Interviewer: A cysteine sits in the loops that form most of this site, on a thioredoxin family protein from Actinomycetes. The binder is an 87-residue miniprotein.

The target sequence: MDIELLYFDGCPNWQIARDQIAEALAATGNAGTPIVLRAIDTQDEAEREAFPGSPTIRIDRVDAFGPTTGVGLTCRVYHTANGPAGAPTVPDLVEALRQAELRRH

The starting binder: SEQMKLAVKAMREALKEMGMKDLLEKLTEDEQEKVVERFLNVIVPPGGGNNGMEVEDLSLEDLKFIFKLNGAFLKQVIENVLEERKQ

Structure prediction before any mutation:
């Protein structure tokens, strides 16, 4: 299982998302899985990566909360049980990790 | 539309709360709608997945949060619209 966290430094929510990913990994029996950080610094990079805003979380190279069509050096909006937010919740990430596990089998 | 009027209201309130009232005052009503449309086409694109989130379902407070979260991008969109006026 490969975990990538794509971020734009202008959107600090990626630090919260990194902590939430670590918590979700522990809750799913995947503690210690590396989280690879990838900075997106330019509009050209955002376009090449189809980056829909910070943070973006890829599990096995698939956007865990996709598909989405927005691209830019922006702060990504997540639709959570508590409404719009700047990062997914730990329950959202647990579900995303479980879906990725199902696809591996 | 009623949802466009709501989104423009949310943008105005967000700009005031972020201390950007002078940027707001430079925009005509038509330009305010243009800014909202361009902003939302990137941040909450229509039919763009968005984890099931559509602009039509967002409350005033949801829209305000989205504008504030992306205050720097909002400022850039406003500046682009104002720059187009001079051409």
């Amino acid at each position: 299982m490969d975990i990538e966290l794509l971020y734009f430094d202008g959107c600090p929510n990626w630090q919260i998302a990194r902590d939430q990913i670590a918590e979700a990994l522990a809750a799913t029996g995947n503690a210690g899985t590396p989280i690879v950080l990838r900075a997106i610094d330019t509009q050209d990079e955002a376009e090449r990566e189809a980056f829909p805003g910070s943070p973006t979380i890829r599990i096995d190279r698939v956007d865990a909360f996709g598909p989405t069509t927005g691209v830019g050096l922006t702060c990504r909006v997540y639709h959570t049980a508590n409404g719009p937010a700047g990062a997914p919740t730990v329950p959202d990430l647990v579900e995303a990790l479980r879906q990725a596990e199902l696809r591996r089998h | 539309s009623e949802q466009m009027k709501l989104a423009v209201k949310a943008m105005r309130e967000a700009l005031k709360e972020m201390g950007m009232k002078d940027l707001l005052e430079k925009l005509t009503e038509d330009e305010q709608e243009k800014v909202v449309e361009r902003f939302l086409n990137v941040i909450v694109p229509p039919g763009g997945g968005n984890n099931g989130m559509e602009v039509e379902d967002l409350s005033l407070e949801d829209l305000k949060f989205i504008f504030k979260l992306n205050g720097a991008f909002l400022k850039q969109v406003i500046e682009n619209v104002l720059e187009e006026r001079k051409q």

What lies around that cysteine?

Designer: The target's Cys75 belongs to a stretch running from Thr74 to His79, with Pro84 and Ala85 further along. The binder meets them with a loop and several helices. All structures and outcomes here are model predictions, not experimental results. Each mutant is compared with the template, the best design so far.

Interviewer: The binder's Ile66, in its fourth helix, rests against the target's Val77 and Pro84. If it becomes Met, would predicted binding suffer?

Designer: Yes, badly. Met reaches the same residues, so the contacts don't explain the loss. Perhaps the branched, less flexible Ile fits this spot more closely.

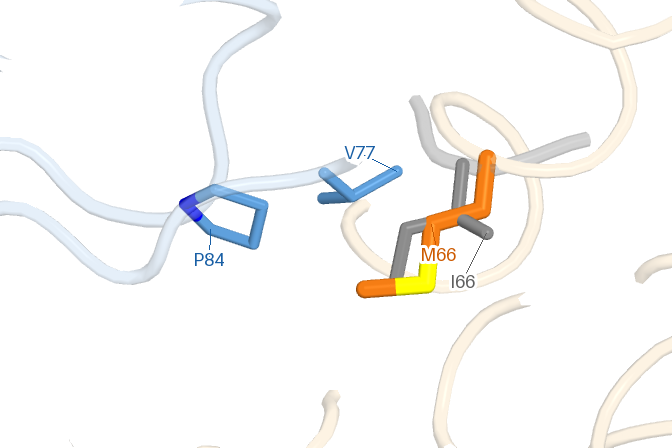
Ile66 to Met beside the target's Val77 and Pro84, with the old side chain gray, the new one orange and target residues blue. Each close-up shows one of several predicted models, with close polar atoms joined by dashes; the description keeps to bonds found in a majority of the models.

Interviewer: Met53, in the binder's loop, lies against the target's Val77, His79 and Pro84. Is predicted binding preserved, improved or reduced with Leu there?

Designer: Improved, and this becomes the template. Leu keeps Val77 and His79 but leaves Pro84. Nearby, the binder's Asn51 gives up its backbone's hydrogen bond to His79, but gains one to the target's Asp92 and contact with the target's Phe65. The shorter side chain may let the loop settle differently.

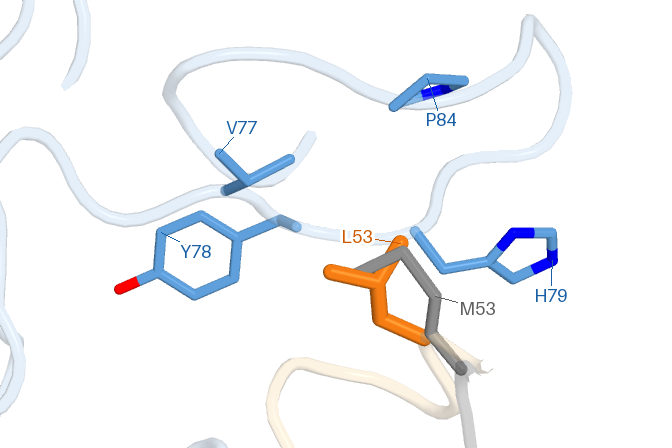
Met53 to Leu with the target's Val77, Tyr78, His79 and Pro84.

Interviewer: Take Asn41 to Leu, Asn50 to Thr and Ile66 to Leu together. Asn41, in the third helix, grazes the target's Gly70, and Ile66 meets Val77 and Pro84. The loop's Asn50 now makes backbone hydrogen bonds with the target's Phe65 and His79, and both bonds to and leans on Arg76. Weaker or stronger in the model?

Designer: Much weaker. Thr50 keeps the His79 bond and touches Val77, but loses Phe65 and Arg76. Leu66 loses Pro84, Leu41 has no lasting contact, and the binder's Ile43 comes off Val77. No single substitution can be blamed.

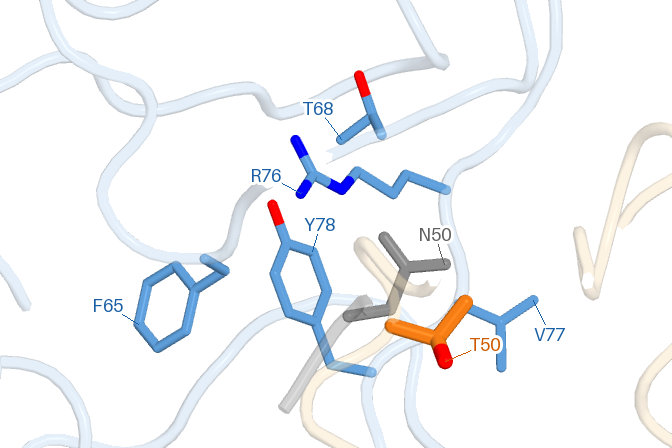
Asn50 to Thr with the target's Phe65, Thr68, Arg76, Val77 and Tyr78.

Interviewer: What about Val42 to Arg, Asn51 to Gly and Leu53 to Phe? Val42, in the third helix, skims the target's Gly70, Val71 and Thr74. Asn51 touches the target's Phe65 and bonds to Asp92 and the His79 backbone, while Leu53 covers Val77 and His79. Does predicted affinity rise or fall?

Designer: It falls. Arg42 hydrogen-bonds to the target's Thr74 and Pro52 backbone, and Phe53 trades Val77 for Gly83 and Pro84. Gly51 only brushes His79, Asn50 loses its Phe65 bond and Arg76 packing, and Ile43 leaves Val77. The new bonds apparently don't offset those losses.

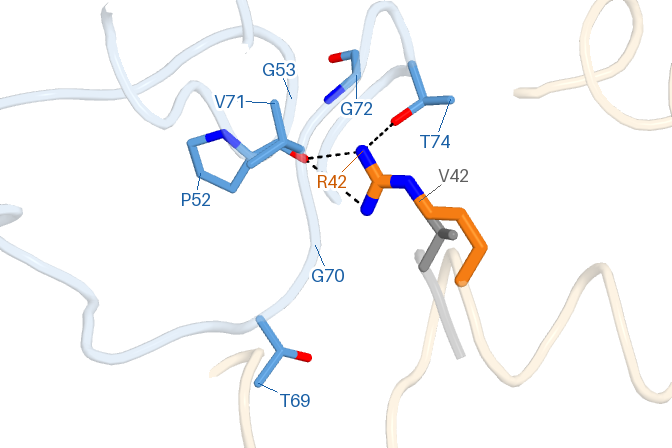
Val42 to Arg with the target's Pro52, Gly70, Val71 and Thr74.

Interviewer: Asp62, in the binder's fourth helix, sits against the target's Pro84. What's the computed verdict on Asp62 to Leu?

Designer: Strongly unfavorable, and the model no longer places the binder with confidence. Leu might seem a natural partner for proline, but this position may need a small polar side chain.

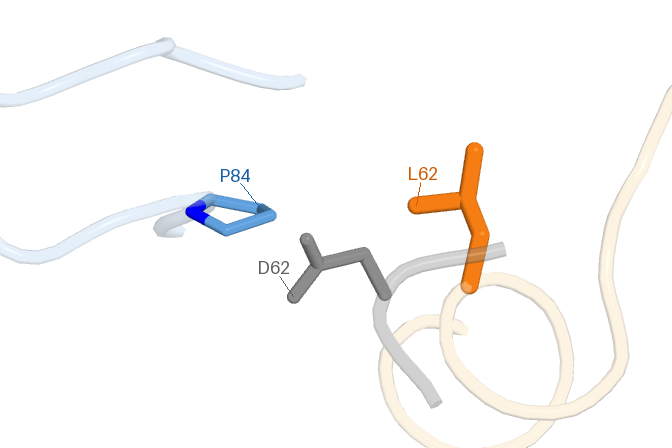
Asp62 to Leu beside the target's Pro84.

Interviewer: Next come Lys9 to Arg, Glu54 to Arg and Leu69 to Phe. Lys9, in the first helix, and Glu54, in the loop, make no consistent target contact. Leu69, in the fourth helix, touches the target's Cys75. Would predicted binding suffer?

Designer: No, it would improve, and all three substitutions enter the template. Phe69 keeps Cys75 and also reaches Pro12, Val77 and Gly86, while neither arginine engages the target steadily. The ring plausibly fills a nonpolar space better, though no mutant isolates its contribution.

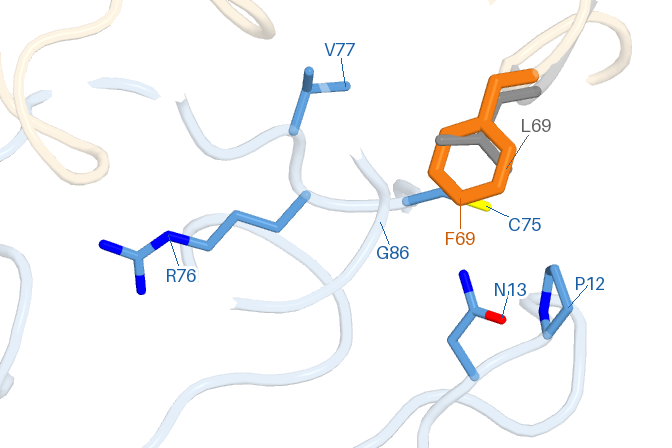
Leu69 to Phe with the target's Pro12, Cys75, Val77 and Gly86.

Interviewer: The binder's Asn50 holds the target's Arg76 and the backbones of Phe65 and His79. With Asn50 to Asp, is modelled binding preserved, improved or reduced?

Designer: Greatly reduced. Asp only brushes the target's Phe65, Val77 and His79, and the binder's Asn51 loses its bond to Asp92. A negative charge near arginine looks attractive, yet the Arg76 contact disappears. The loop may depend on the neutral amide, which both donates and accepts hydrogen bonds.

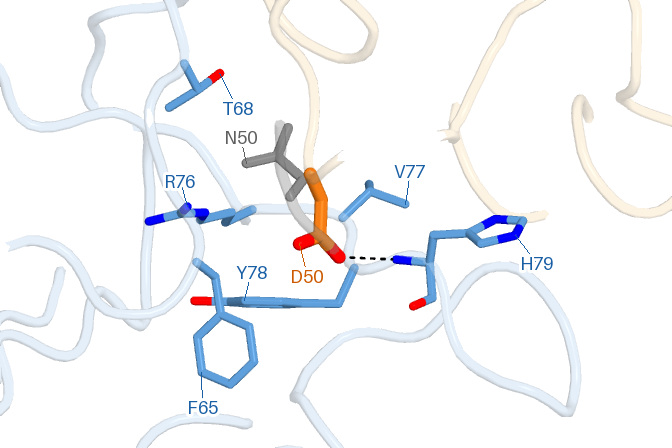
Asn50 to Asp with the target's Phe65, Arg76, Val77 and His79.

Interviewer: The binder's Phe69 spans the target's Pro12, Cys75, Val77 and Gly86. Is Phe69 to Asn predicted to be weaker or stronger?

Designer: Far weaker, with no reliable placement of the binder. A small polar amide probably cannot cover this largely nonpolar patch as Leu or Phe does.

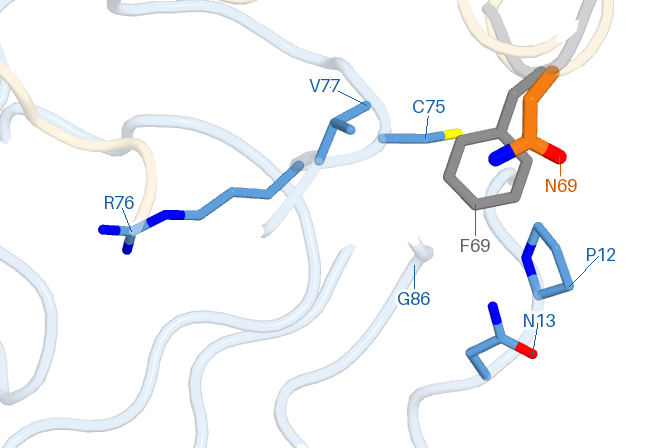
Phe69 to Asn, laid onto the earlier design's pose, with the target's Pro12, Cys75, Val77 and Gly86.

Interviewer: Consider Val42 to Ala, Asn51 to Lys and Leu53 to Phe. Val42 lightly touches the target's Gly70, Val71 and Thr74; Asn51 engages its Phe65, His79 and Asp92; Leu53 meets Val77 and His79. Is affinity expected to be gained or lost?

Designer: Lost, by a wide margin. Phe53 adds Pro84, but Ala42 just grazes Gly70, and Lys51 just grazes His79, forming no salt bridge with Asp92. Asn50 also loses Arg76 and its backbone bond to His79. Disruption of the loop seems likely, though the substitutions can't be separated.

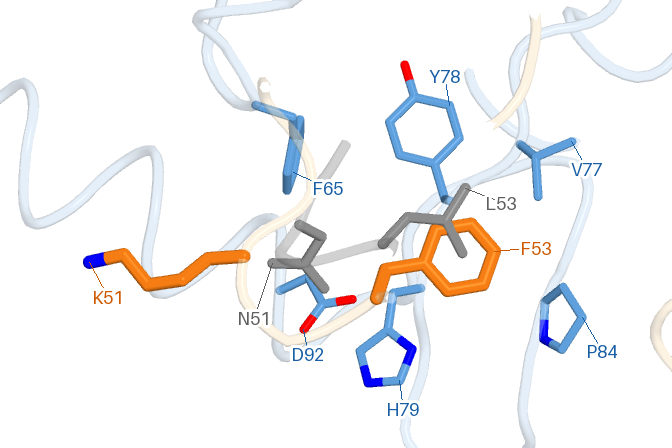
Leu53 to Phe and Asn51 to Lys with the target's Phe65, Val77, His79, Pro84 and Asp92.

Interviewer: Gly52, in the binder's loop, makes only glancing contact with the target's His79. What's the model's verdict on Gly52 to Arg?

Designer: Very unfavorable. Arg52 bonds to His79 through its backbone, but Asn50 loses Arg76 and its bond to the target's Phe65. Glycine allows backbone angles that other residues resist, and the loop may need them.

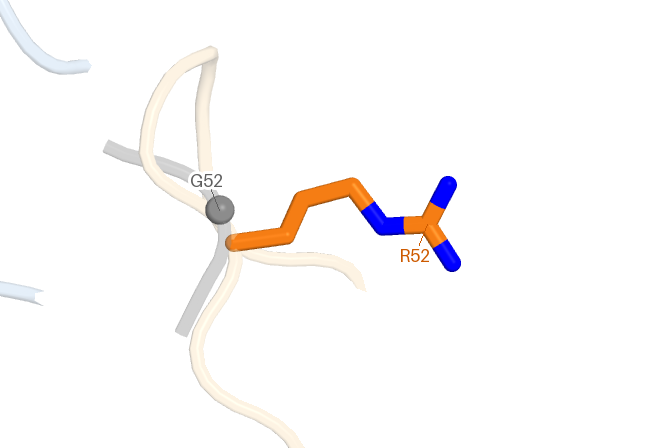
A close view of Gly52 to Arg.

Interviewer: If the binder's Asp62, against the target's Pro84, becomes Asn, would predicted binding suffer?

Designer: No, it would hold about steady, and the template keeps Asp. Asn retains the Pro84 contact. Taken with the Leu result, this suggests polarity or shape matters here more than charge.

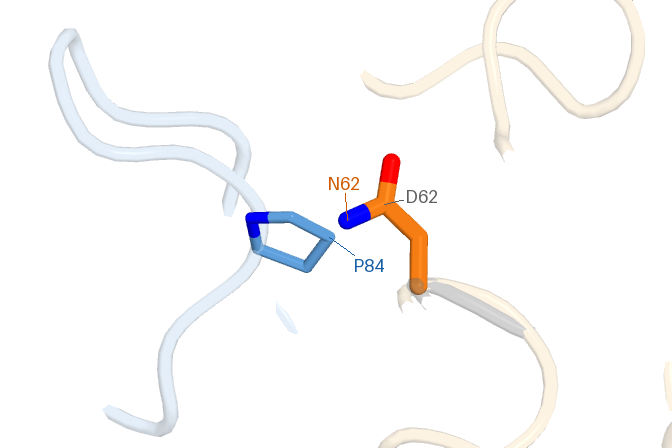
Asp62 to Asn beside the target's Pro84.

Interviewer: Phe73, in the binder's fifth helix, lies against the target's Thr74. Does Phe73 to Leu preserve, improve or reduce computed binding?

Designer: It reduces it. Leu hardly reaches Thr74, so the ring's length and broad face probably maintain that contact.

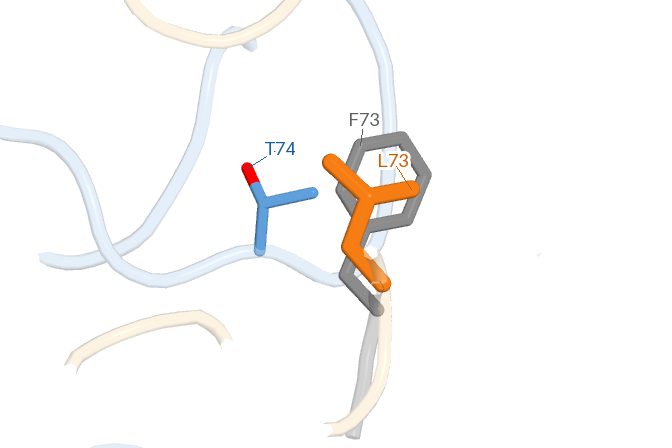
Phe73 to Leu beside the target's Thr74.

Interviewer: In the binder's fourth helix, take Phe65 to Ile, Ile66 to Phe and Phe69 to Tyr. The first meets the target's Pro84 and Ala85, the second Val77 and Pro84, and the third Pro12, Cys75, Val77 and Gly86. Weaker or stronger, as predicted?

Designer: Much weaker, and the binder's position becomes uncertain. Reshaping neighboring side chains together may spoil the helix's fit, but the cause can't be assigned to any one.

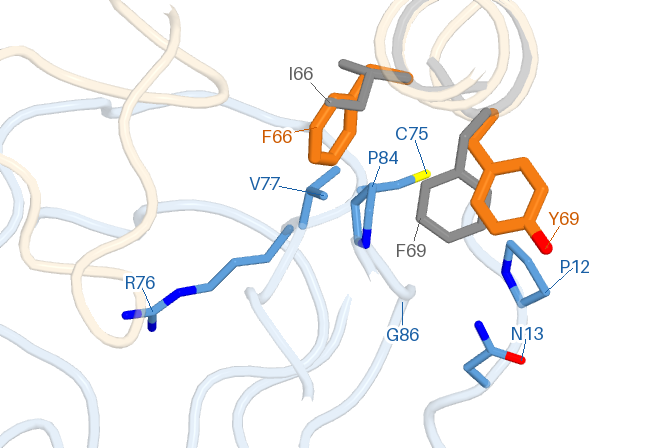
Phe69 to Tyr and Ile66 to Phe, laid onto the earlier design's pose, with the target's Pro12, Cys75, Val77 and Pro84.

Interviewer: Now Leu53 to Tyr, Asn70 to Leu and Phe73 to Tyr. Leu53 covers the target's Val77 and His79, and Phe73 covers Thr74. Asn70, just past the fourth helix, touches Cys75 and hydrogen-bonds to its backbone. Does modelled affinity go up or down?

Designer: Sharply down, with no trustworthy bound arrangement. Leu's side chain cannot make Asn70's hydrogen bond, and the tyrosines add bulk and polar hydroxyls. Any of these could contribute.

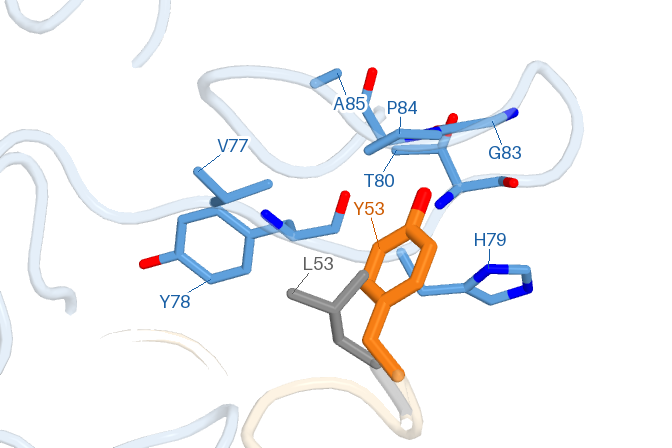
Leu53 to Tyr, laid onto the earlier design's pose, with the target's Val77, His79 and Pro84.

Interviewer: The binder's Asn51 touches the target's Phe65 and bonds to Asp92 and the His79 backbone. What's the predicted verdict on Asn51 to His?

Designer: Unfavorable. His keeps the Phe65 contact and the His79 bond, and the binder's Leu53 picks up Pro84. But the ring touches Asp92 without hydrogen-bonding to it, which may account for the loss.

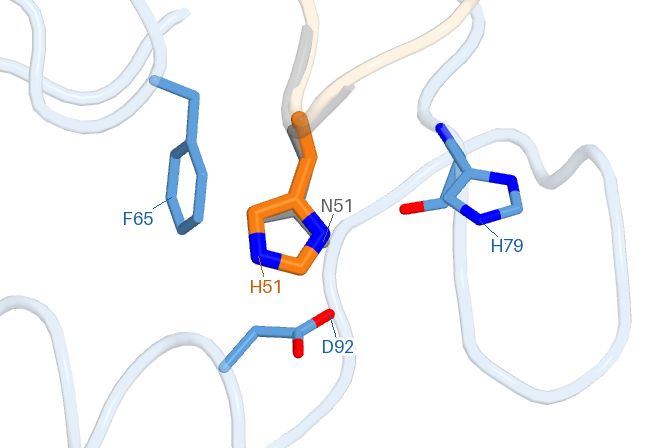
Asn51 to His with the target's Phe65, His79 and Asp92.

Interviewer: The binder's Asn41 only skims the target's Gly70. Would Asn41 to Tyr hurt predicted binding?

Designer: Yes, it would. Tyr brushes Thr69 and Gly70 without settling against either. Such faint contacts offer no clear explanation.

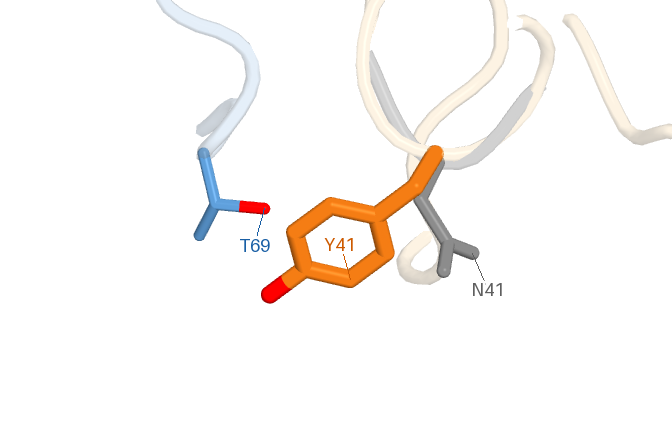
Asn41 to Tyr near the target's Thr69.

Interviewer: Which design comes out best overall?

Designer: The one carrying Lys9 to Arg, Met53 to Leu, Glu54 to Arg and Leu69 to Phe. It is predicted to bind far better than the start, with a confidently modelled interface.

Its sequence: SEQMKLAVRAMREALKEMGMKDLLEKLTEDEQEKVVERFLNVIVPPGGGNNGLRVEDLSLEDLKFIFKFNGAFLKQVIENVLEERKQ

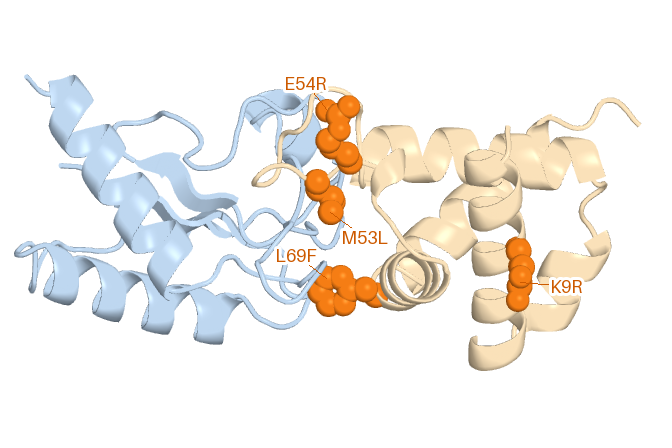
The whole final complex, with the target pale blue, the binder pale orange and side chains that differ from the start as orange spheres.

Interviewer: So what does this target want from a binder?

Designer: The predictions favor well-fitted nonpolar side chains: the binder's Phe69 over the target's Pro12, Cys75, Val77 and Gly86, Ile66 against Val77 and Pro84, Leu53 against Val77 and His79, and Phe73 on Thr74. The binder's Ile43, Phe65 and Asn70 also carry contacts, though none is changed alone.

In the binder's loop, they favor Asn50 and Asn51 for hydrogen bonds to the target's Arg76, His79 and Asp92, followed by Gly52. Position 62 suits a small polar residue, Asp or Asn.

They argue against Leu at 62 or 73, Met at 66, a small polar residue at 69, Tyr at 41, and charged replacements at 50 or 52. Above all, avoid gaining a new contact at the expense of the loop's existing hydrogen bonds.